# Fitting a nanobody to a DMP19 family protein

How can one binder satisfy a surface that mixes charged, polar and oily groups? Burying a hydrophobic side chain is usually favorable, but stripping water from a charge or a backbone carbonyl is costly unless a partner takes its place. A largely helical site on the DMP19 family protein of Methylomicrobium lacus poses this problem.

The target sequence, possibly one domain of the protein: MADLIDTTVDKLIRRGFDPMRSPFAHKVAVMLVTAQGIIDNGGFEYLFGNPFHQETRLEDFIAVYEAVGAAKSAEAFQVALTRWREGLSDFESLDAVLWANSEANYKKLDEYIVNHESEYV

The starting nanobody: EVQLVESGGGLVRAGGSLRLSCAASLRSPSLIILRMGWFRQDPGKEREFVAAIRSRRGSTSYPDSVKGRFTISKDNARNAVYLQMNNLKPEDTAVYYCAVLVLDGSVFALEEYWGQGTQVTVSS

Folding the sequences together gives this model.
């Protein structure tokens, strides 16, 4: 069983992924894996504390969850981003949403990649 | 940075079994393991792929030379991967290396990390 997500992300990054300039479909794959991975490691606190060395539009993280149909995760992300921008750091209930939906979110991403095949050639 | 610690190698007679272990230490929450695996190498030869497992979905892959005899598994809580090697043959003798493919979320880059290697010797 091949892992389409990991293969796709590997390919896109080796071709030169840029979070500000790459096509949206590429952002969906790379940025969702990045955000979900960091959140799975340590929650929104770790995501917002990450020193992105390339300019990165944080709203694009929400957009990529919306694009794959992960509505609950996108809503939680929006609330978390709003809290962080207000200087708040209480993310526990929002982390729980992302943790509970992690497997489903990766499944939705897999489906998105299959359905947008021409964007990943 | 990622550090890998391998263990479980040794000497075994043909037909025997060994279990290799590899544990990864991630120094930053922005490091995301995409896959872990094992390679092996005889002196003077190129490294040969042995087994890989994807961190999220647990899918595995093997070359024909070990398929059915070797099984890779993972423990996500420990960032560890295991290689169960059954029905070992003299041609399985090699240094076995753990390898990890990591996405660095801070720079959107991939990095490969390798263990120090552990010797497996299968005697006739």
């Amino acid at each position: 069983m091949a892992d389409l997500i990991d293969t796709t992300v590997d390919k896109l990054i080796r071709r030169g992924f840029d979070p500000m300039r790459s096509p949206f479909a590429h952002k969906v794959a790379v940025m969702l894996v990045t955000a979900q991975g960091i959140i799975d490691n340590g929650g929104f606190e770790y995501l917002f504390g990450n020193p992105f060395h390339q300019e990165t539009r944080l709203e694009d993280f929400i957009a990529v969850y919306e694009a794959v149909g992960a509505a609950k995760s996108a809503e939680a992300f929006q609330v978390a981003l709003t809290r962080w921008r207000e200087g708040l750091s209480d993310f526990e209930s929002l982390d729980a949403v992302l943790w509970a939906n992690s497997e489903a979110n990766y499944k939705k991403l897999d489906e998105y990649i299959v359905n947008h095949e021409s964007e990943y050639v | 940075e990622v550090q890998l610690v391998e263990s479980g190698g040794g000497l075994v007679r043909a037909g025997g079994s060994l279990r290799l272990s590899c544990a990864a230490s991630l120094r930053s929450p922005s490091l995301i393991i995409l896959r872990m695996g094992w390679f092996r190498q005889d002196p003077g030869k190129e490294r040969e792929f042995v087994a890989a497992i994807r961190s999220r979905r647990g899918s595995t892959s093997y070359p024909d030379s070990v398929k059915g005899r070797f099984t890779i598994s993972k423990d996500n809580a420990r960032n560890a991967v295991y290689l169960q090697m059954n029905n070992l043959k003299p041609e399985d003798t090699a240094v076995y290396y753990c390898a990890v493919l990591v996405l660095d979320g801070s720079v959107f880059a991939l990095e490969e990390y390798w263990g120090q290697g552990t010797q497996v010797t299968v005697s006739s």

All structures and binding outcomes here are computed predictions rather than measurements. Each candidate is compared with the parent sequence, the best design so far. Numbering runs sequentially along each chain, and residues belong to the nanobody unless marked as the target's.

## CDR1 and CDR3 against the helices

Introducing Ile32 to Val and Ser55 to Thr is predicted to lower binding. In CDR1, Ile32 rests on target Thr34 and Gly37, whereas the shorter Val meets target Ile38 and Tyr46 in a shifted pose. Thr55 only grazes target Asp40, and the backbone hydrogen bonds from Pro29 and Leu31 to target Asn41 disappear. The parent stays.

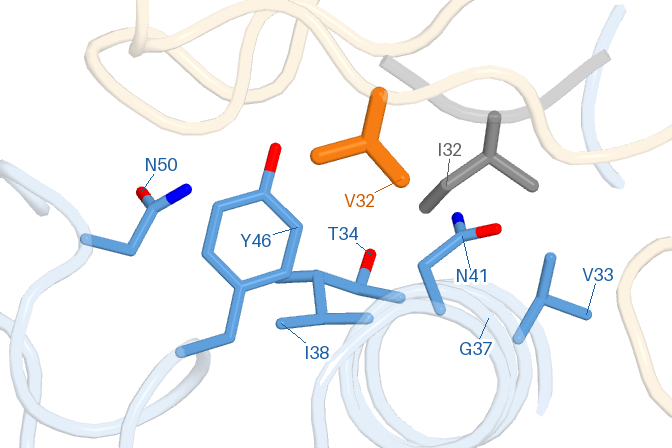
Ile32 to Val near target Thr34, Gly37, Ile38 and Tyr46, with the old side chain gray, the new one orange and target residues blue. Dashes in these pictures mark polar contacts in a single prediction; the text goes by what most predictions agree on, which may be fewer bonds.

Versus the parent sequence, the candidate with Leu101 to Ile and Leu110 to Tyr is modelled as much the weaker binder. In CDR3, Leu110 lies against target Asp10, Ile13 and Arg14. Tyr trades target Arg14 for Val9, and position 101 loses its faint contact. The pose moves and CDR1 again releases target Asn41, perhaps because the ring needs more room.

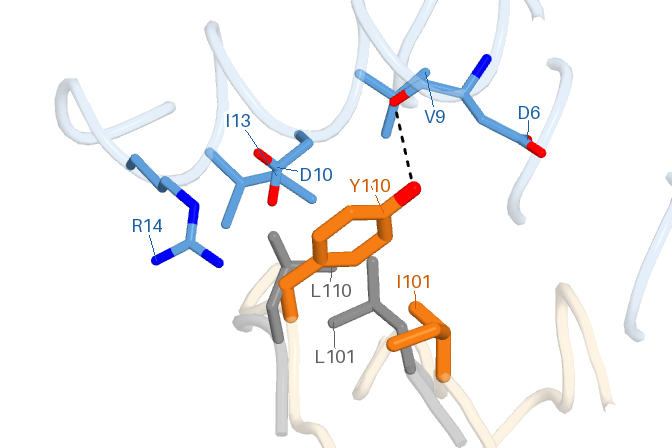
Leu110 to Tyr and Leu101 to Ile beside target Val9, Asp10, Ile13 and Arg14.

Leu103 to Ile with Phe108 to Tyr: a worse binder, by prediction. Phe108 nestles among target Phe17, Pro19, Val30, Thr34 and Phe52. Tyr gains a hydrogen bond to target Thr56 but leaves Thr34 and Phe52, while Ile103 scarcely reaches target Ile13, which Leu covers. Poorer packing may outweigh the new bond.

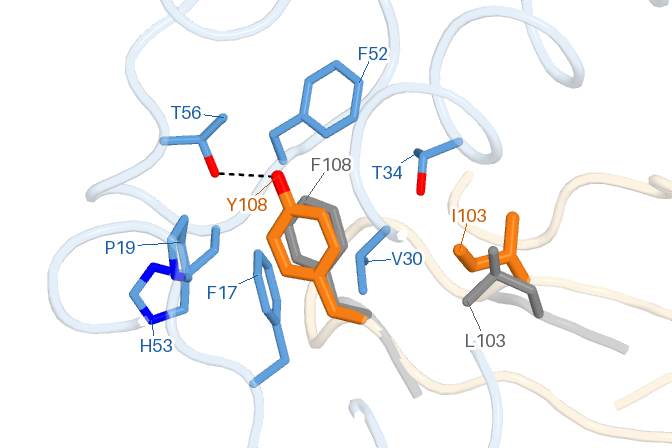
Phe108 to Tyr and Leu103 to Ile, with target Phe17, Pro19, Phe52 and Thr56.

## CDR1 by target Tyr46, CDR2 by target Tyr106

Introducing Pro29 to Gly and Arg56 to Asp is expected to weaken binding. Pro29 leans on target Tyr46, and Arg56 in CDR2 on target Tyr106. Neither replacement keeps a steady contact, and the nanobody shifts. Gly may loosen its loop, while Asp brings negative charge toward an acidic region.

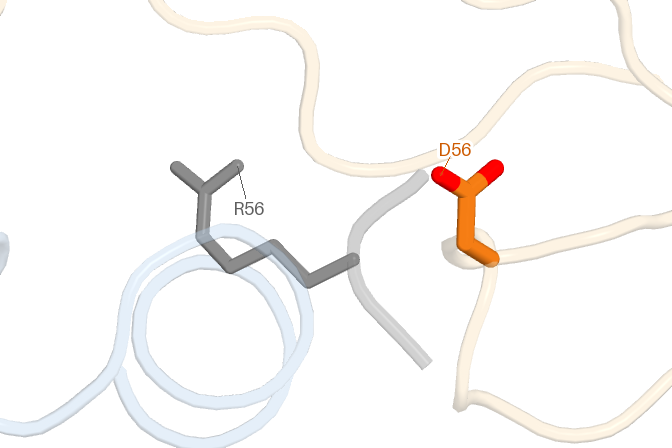
Arg56 to Asp, with the old binder laid onto the new pose.

Against the parent, the candidate with Ser30 to Lys and Ser59 to Gly is predicted to be the stronger binder. Ser30 hardly reaches the surface, but Lys lies along target Ile38, Leu47 and Phe52 and hydrogen bonds to the backbone of target Tyr46, Leu47 and Asn50. A hydrocarbon stem ending in an amine suits oily walls leading to carbonyls. Gly59 merely gives up a light touch on target Asp3, so Lys is the likelier contributor, though it is not tested alone. Both mutations carry forward.

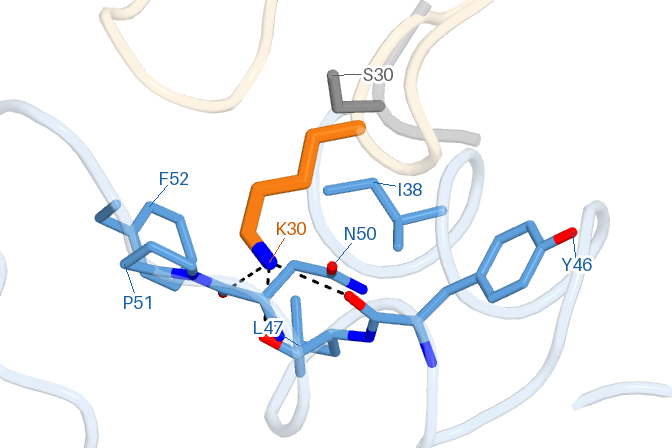
Ser30 to Lys among target Ile38, Tyr46, Leu47, Asn50 and Phe52.

Pro29 to Ile with Ser61 to Thr: predicted to bind far worse. Ile keeps proline's contact with target Tyr46 but not Asn50, and Thr61 only brushes target Met1. Neighboring Lys30 loses part of its hold, and Arg35 loses its salt bridge to target Asp10. Branching close to the backbone at position 29 may disturb the loop.

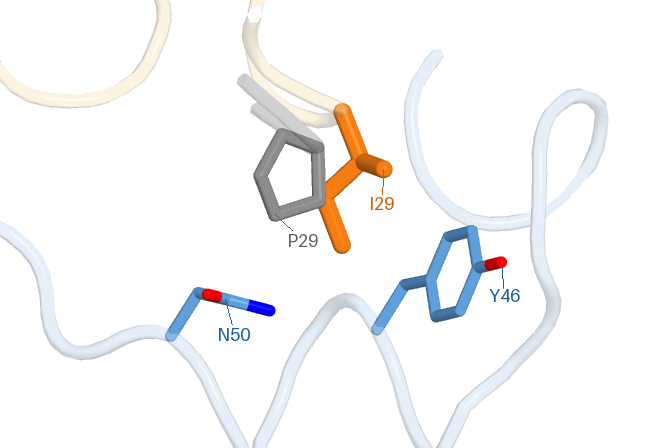
Pro29 to Ile beside target Tyr46 and Asn50.

## The hydrophobic patch and the acidic N-terminal region

Introducing Ile32 to Thr, Arg54 to Phe and Phe108 to Leu sharply lowers predicted binding. Arg54's salt bridge to target Asp6 vanishes, Thr32 sits by target Tyr46, and Leu108 no longer reaches target Phe17 or Val30. The nanobody adopts a different pose, and with every CDR altered, the blame cannot be divided.

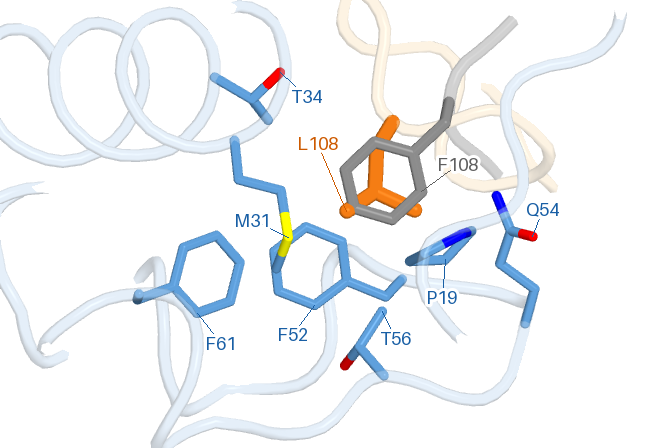
Phe108 to Leu with target Pro19, Thr34, Phe52, Gln54 and Thr56.

Compared with the parent, the candidate with Arg56 to Tyr and Gly59 to Ser is computed to bind more strongly. Arg56 contacts only target Tyr106, while Tyr spreads across target Ile5, Asp6 and Tyr106. The restored Ser59 hydrogen bonds to target Asp3, and Arg35 gains a salt bridge to target Asp6. Broader packing and better polar pairing may both help. Both mutations join the parent sequence.

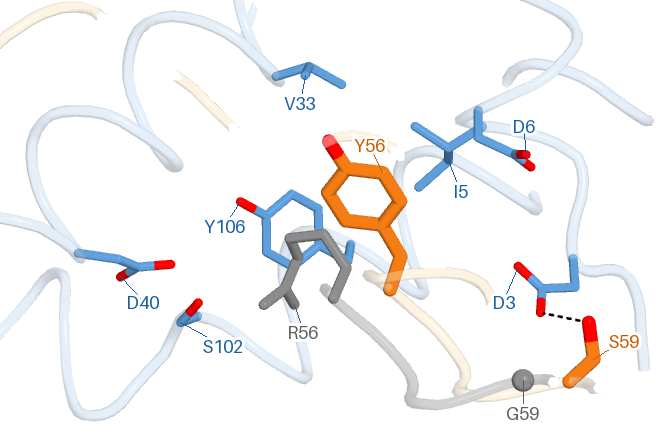
Arg56 to Tyr and Gly59 to Ser with target Asp3, Ile5, Asp6 and Tyr106.

Ser106 to Met with Leu110 to Lys: expected to be a far worse binder. In the parent, the Ser106 backbone pairs with that of target His53 and Gln54, and Leu110 covers target Ile13 and Arg14. No reliable pose emerges for the candidate, so repulsion between Lys110 and target Arg14 is only a guess.

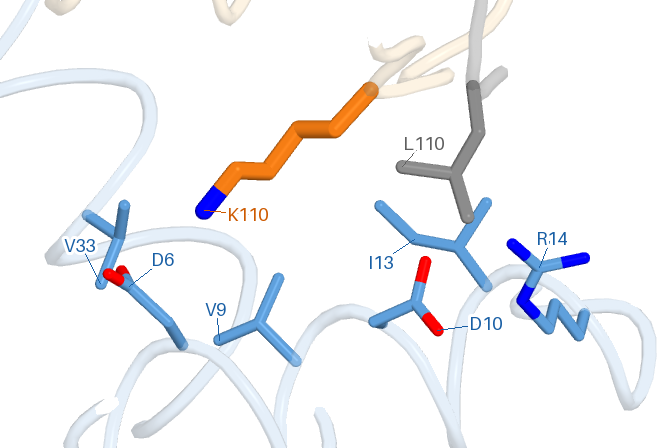
Leu110 to Lys near target Asp10, Ile13 and Arg14.

## Charged contacts along the target's first helix

Introducing Pro29 to Arg and Glu112 to Asp leaves predicted binding about the same. Arg29 still rests on target Tyr46, and Asp112 preserves the salt bridge to target Arg14. Each seems to do much of its predecessor's job, and the parent is retained.

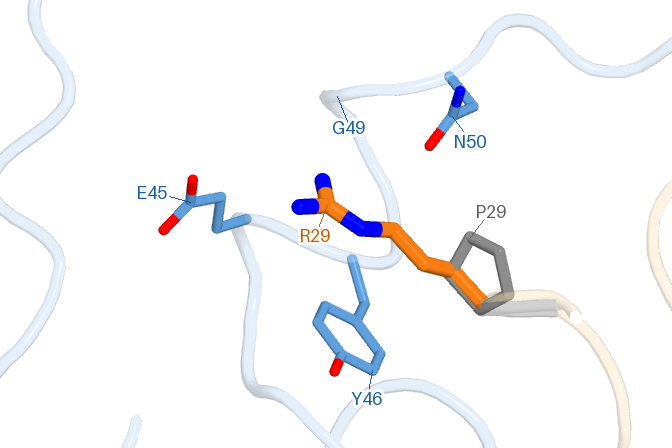
Pro29 to Arg near target Tyr46 and Asn50.

Versus the parent, the candidate with Arg54 to Phe and Tyr56 to Glu is predicted to bind far more weakly. Its placement is too uncertain to read contacts from. Chemically, Phe cannot replace Arg54's salt bridge to target Asp6, and Glu would put a negative charge beside that same aspartate.

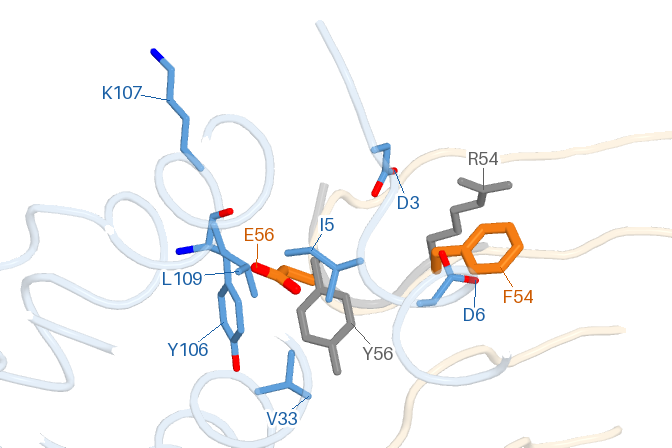
Tyr56 to Glu and Arg54 to Phe, laid onto the earlier design's pose, with target Asp3, Ile5, Asp6 and Tyr106.

Arg54 to Lys with Gly58 to Lys: modelled as a worse binder. Lys54 still touches target Asp3 but loses the hydrogen bond to its backbone and the salt bridge to target Asp6. Lys58 finds no steady partner. Positive charge alone seems insufficient here, and arginine's reach and forked tip may matter.

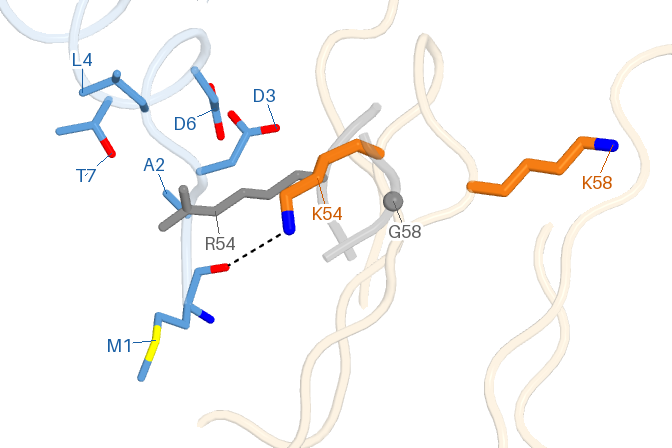
Arg54 to Lys and Gly58 to Lys near target Asp3 and Asp6.

## The center of the site and its CDR2 flank

Introducing Leu26 to Phe and Gly105 to Lys is expected to reduce binding greatly. Position 26 loses a glancing contact with target Asn41. Gly105 sits close to target Thr34 and Phe52, possibly with no room for a side chain. Lys instead meets target Asn50, the pose shifts, and Lys30 leaves target Ile38 and the Tyr46 backbone.

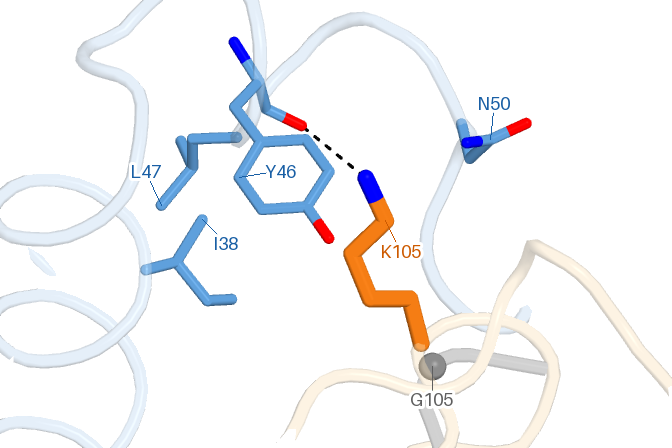
Gly105 to Lys near target Ile38, Tyr46 and Asn50, with the old binder laid onto the new pose.

Beside the parent, the candidate with Lys30 to Gly, Tyr56 to Arg and Arg57 to Gly is computed to be much weaker. Gly30 cannot reproduce lysine's packing and hydrogen bonds, and Gly57 forfeits all of arginine's contacts, including a salt bridge to target Asp110. Arg56 pairs with target Asp6, apparently too little to compensate.

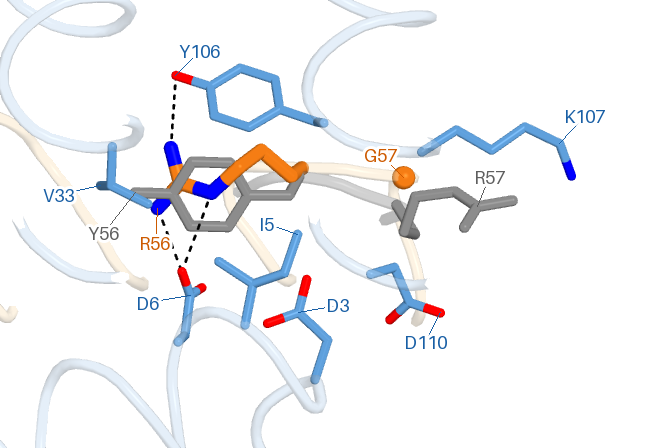
Tyr56 to Arg and Arg57 to Gly with target Asp6, Tyr106 and Asp110.

Ile32 to Trp with Gly58 to Pro: a far worse binder in prediction. No dependable pose is available to explain why. Trp may be too bulky where Ile fits against target Thr34, Gly37 and Ile38, and Pro may strain CDR2 near target Asp3.

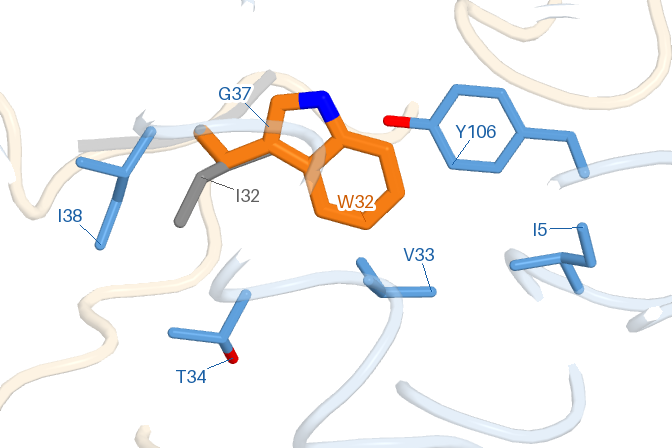
Ile32 to Trp, laid onto the earlier design's pose, with target Thr34, Gly37 and Ile38.

Introducing Pro29 to His, Tyr56 to Pro and Glu112 to Asp raises predicted binding. His29 keeps target Tyr46, Pro56 keeps target Ile5 and Tyr106 but not Asp6, and Asp112 loses the salt bridge to target Arg14. These contacts do not explain the gain, although proline might stiffen CDR2 in a useful shape. All three mutations are kept.

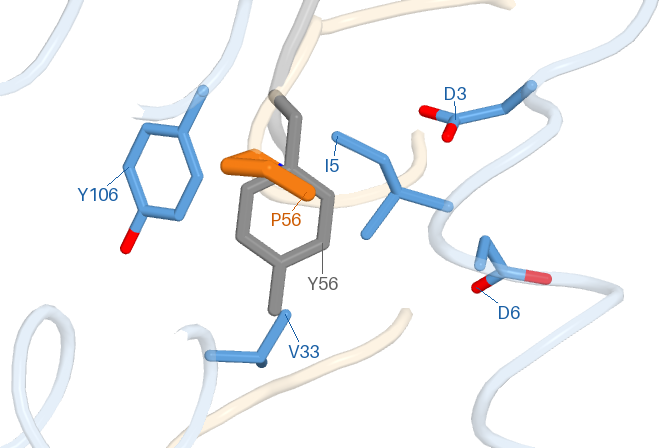
Tyr56 to Pro with target Ile5, Asp6 and Tyr106.

## The whole interface

This last candidate is the best overall, predicted to bind far better than the start. It carries Pro29 to His, Ser30 to Lys, Arg56 to Pro and Glu112 to Asp, and its interface is modelled with confidence.

The final sequence: EVQLVESGGGLVRAGGSLRLSCAASLRSHKLIILRMGWFRQDPGKEREFVAAIRSPRGSTSYPDSVKGRFTISKDNARNAVYLQMNNLKPEDTAVYYCAVLVLDGSVFALEDYWGQGTQVTVSS

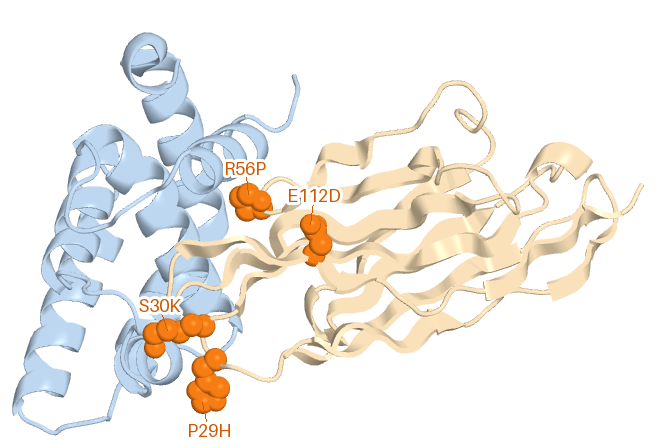
The final complex, with the target pale blue, the binder pale orange and side chains that differ from the start as orange spheres.

Because the mutations come in groups, preferences at single positions are inferences. In CDR1, the predictions favor Lys30 reaching past target Ile38 and Phe52 to backbone carbonyls, and a medium-sized hydrophobe, Ile32, against the helix. In CDR3, they favor Phe108 in the hydrophobic patch, Leu103 and Leu110 around target Ile13, and a small Gly105 beside the backbone pairing of Ser106.

At the acidic end, they favor Arg35, Arg54 and Arg57 facing target Asp6, Asp10 and Asp110, with an uncharged residue at 56 covering target Ile5 and Tyr106. Position 29 accepts some variety, and the salt bridge from 112 appears dispensable. The predictions argue against acids at 56, replacing Arg54, trimming 30 and 57 to Gly, and changing the size or polarity of the hydrophobic residues at 32, 108 and 110.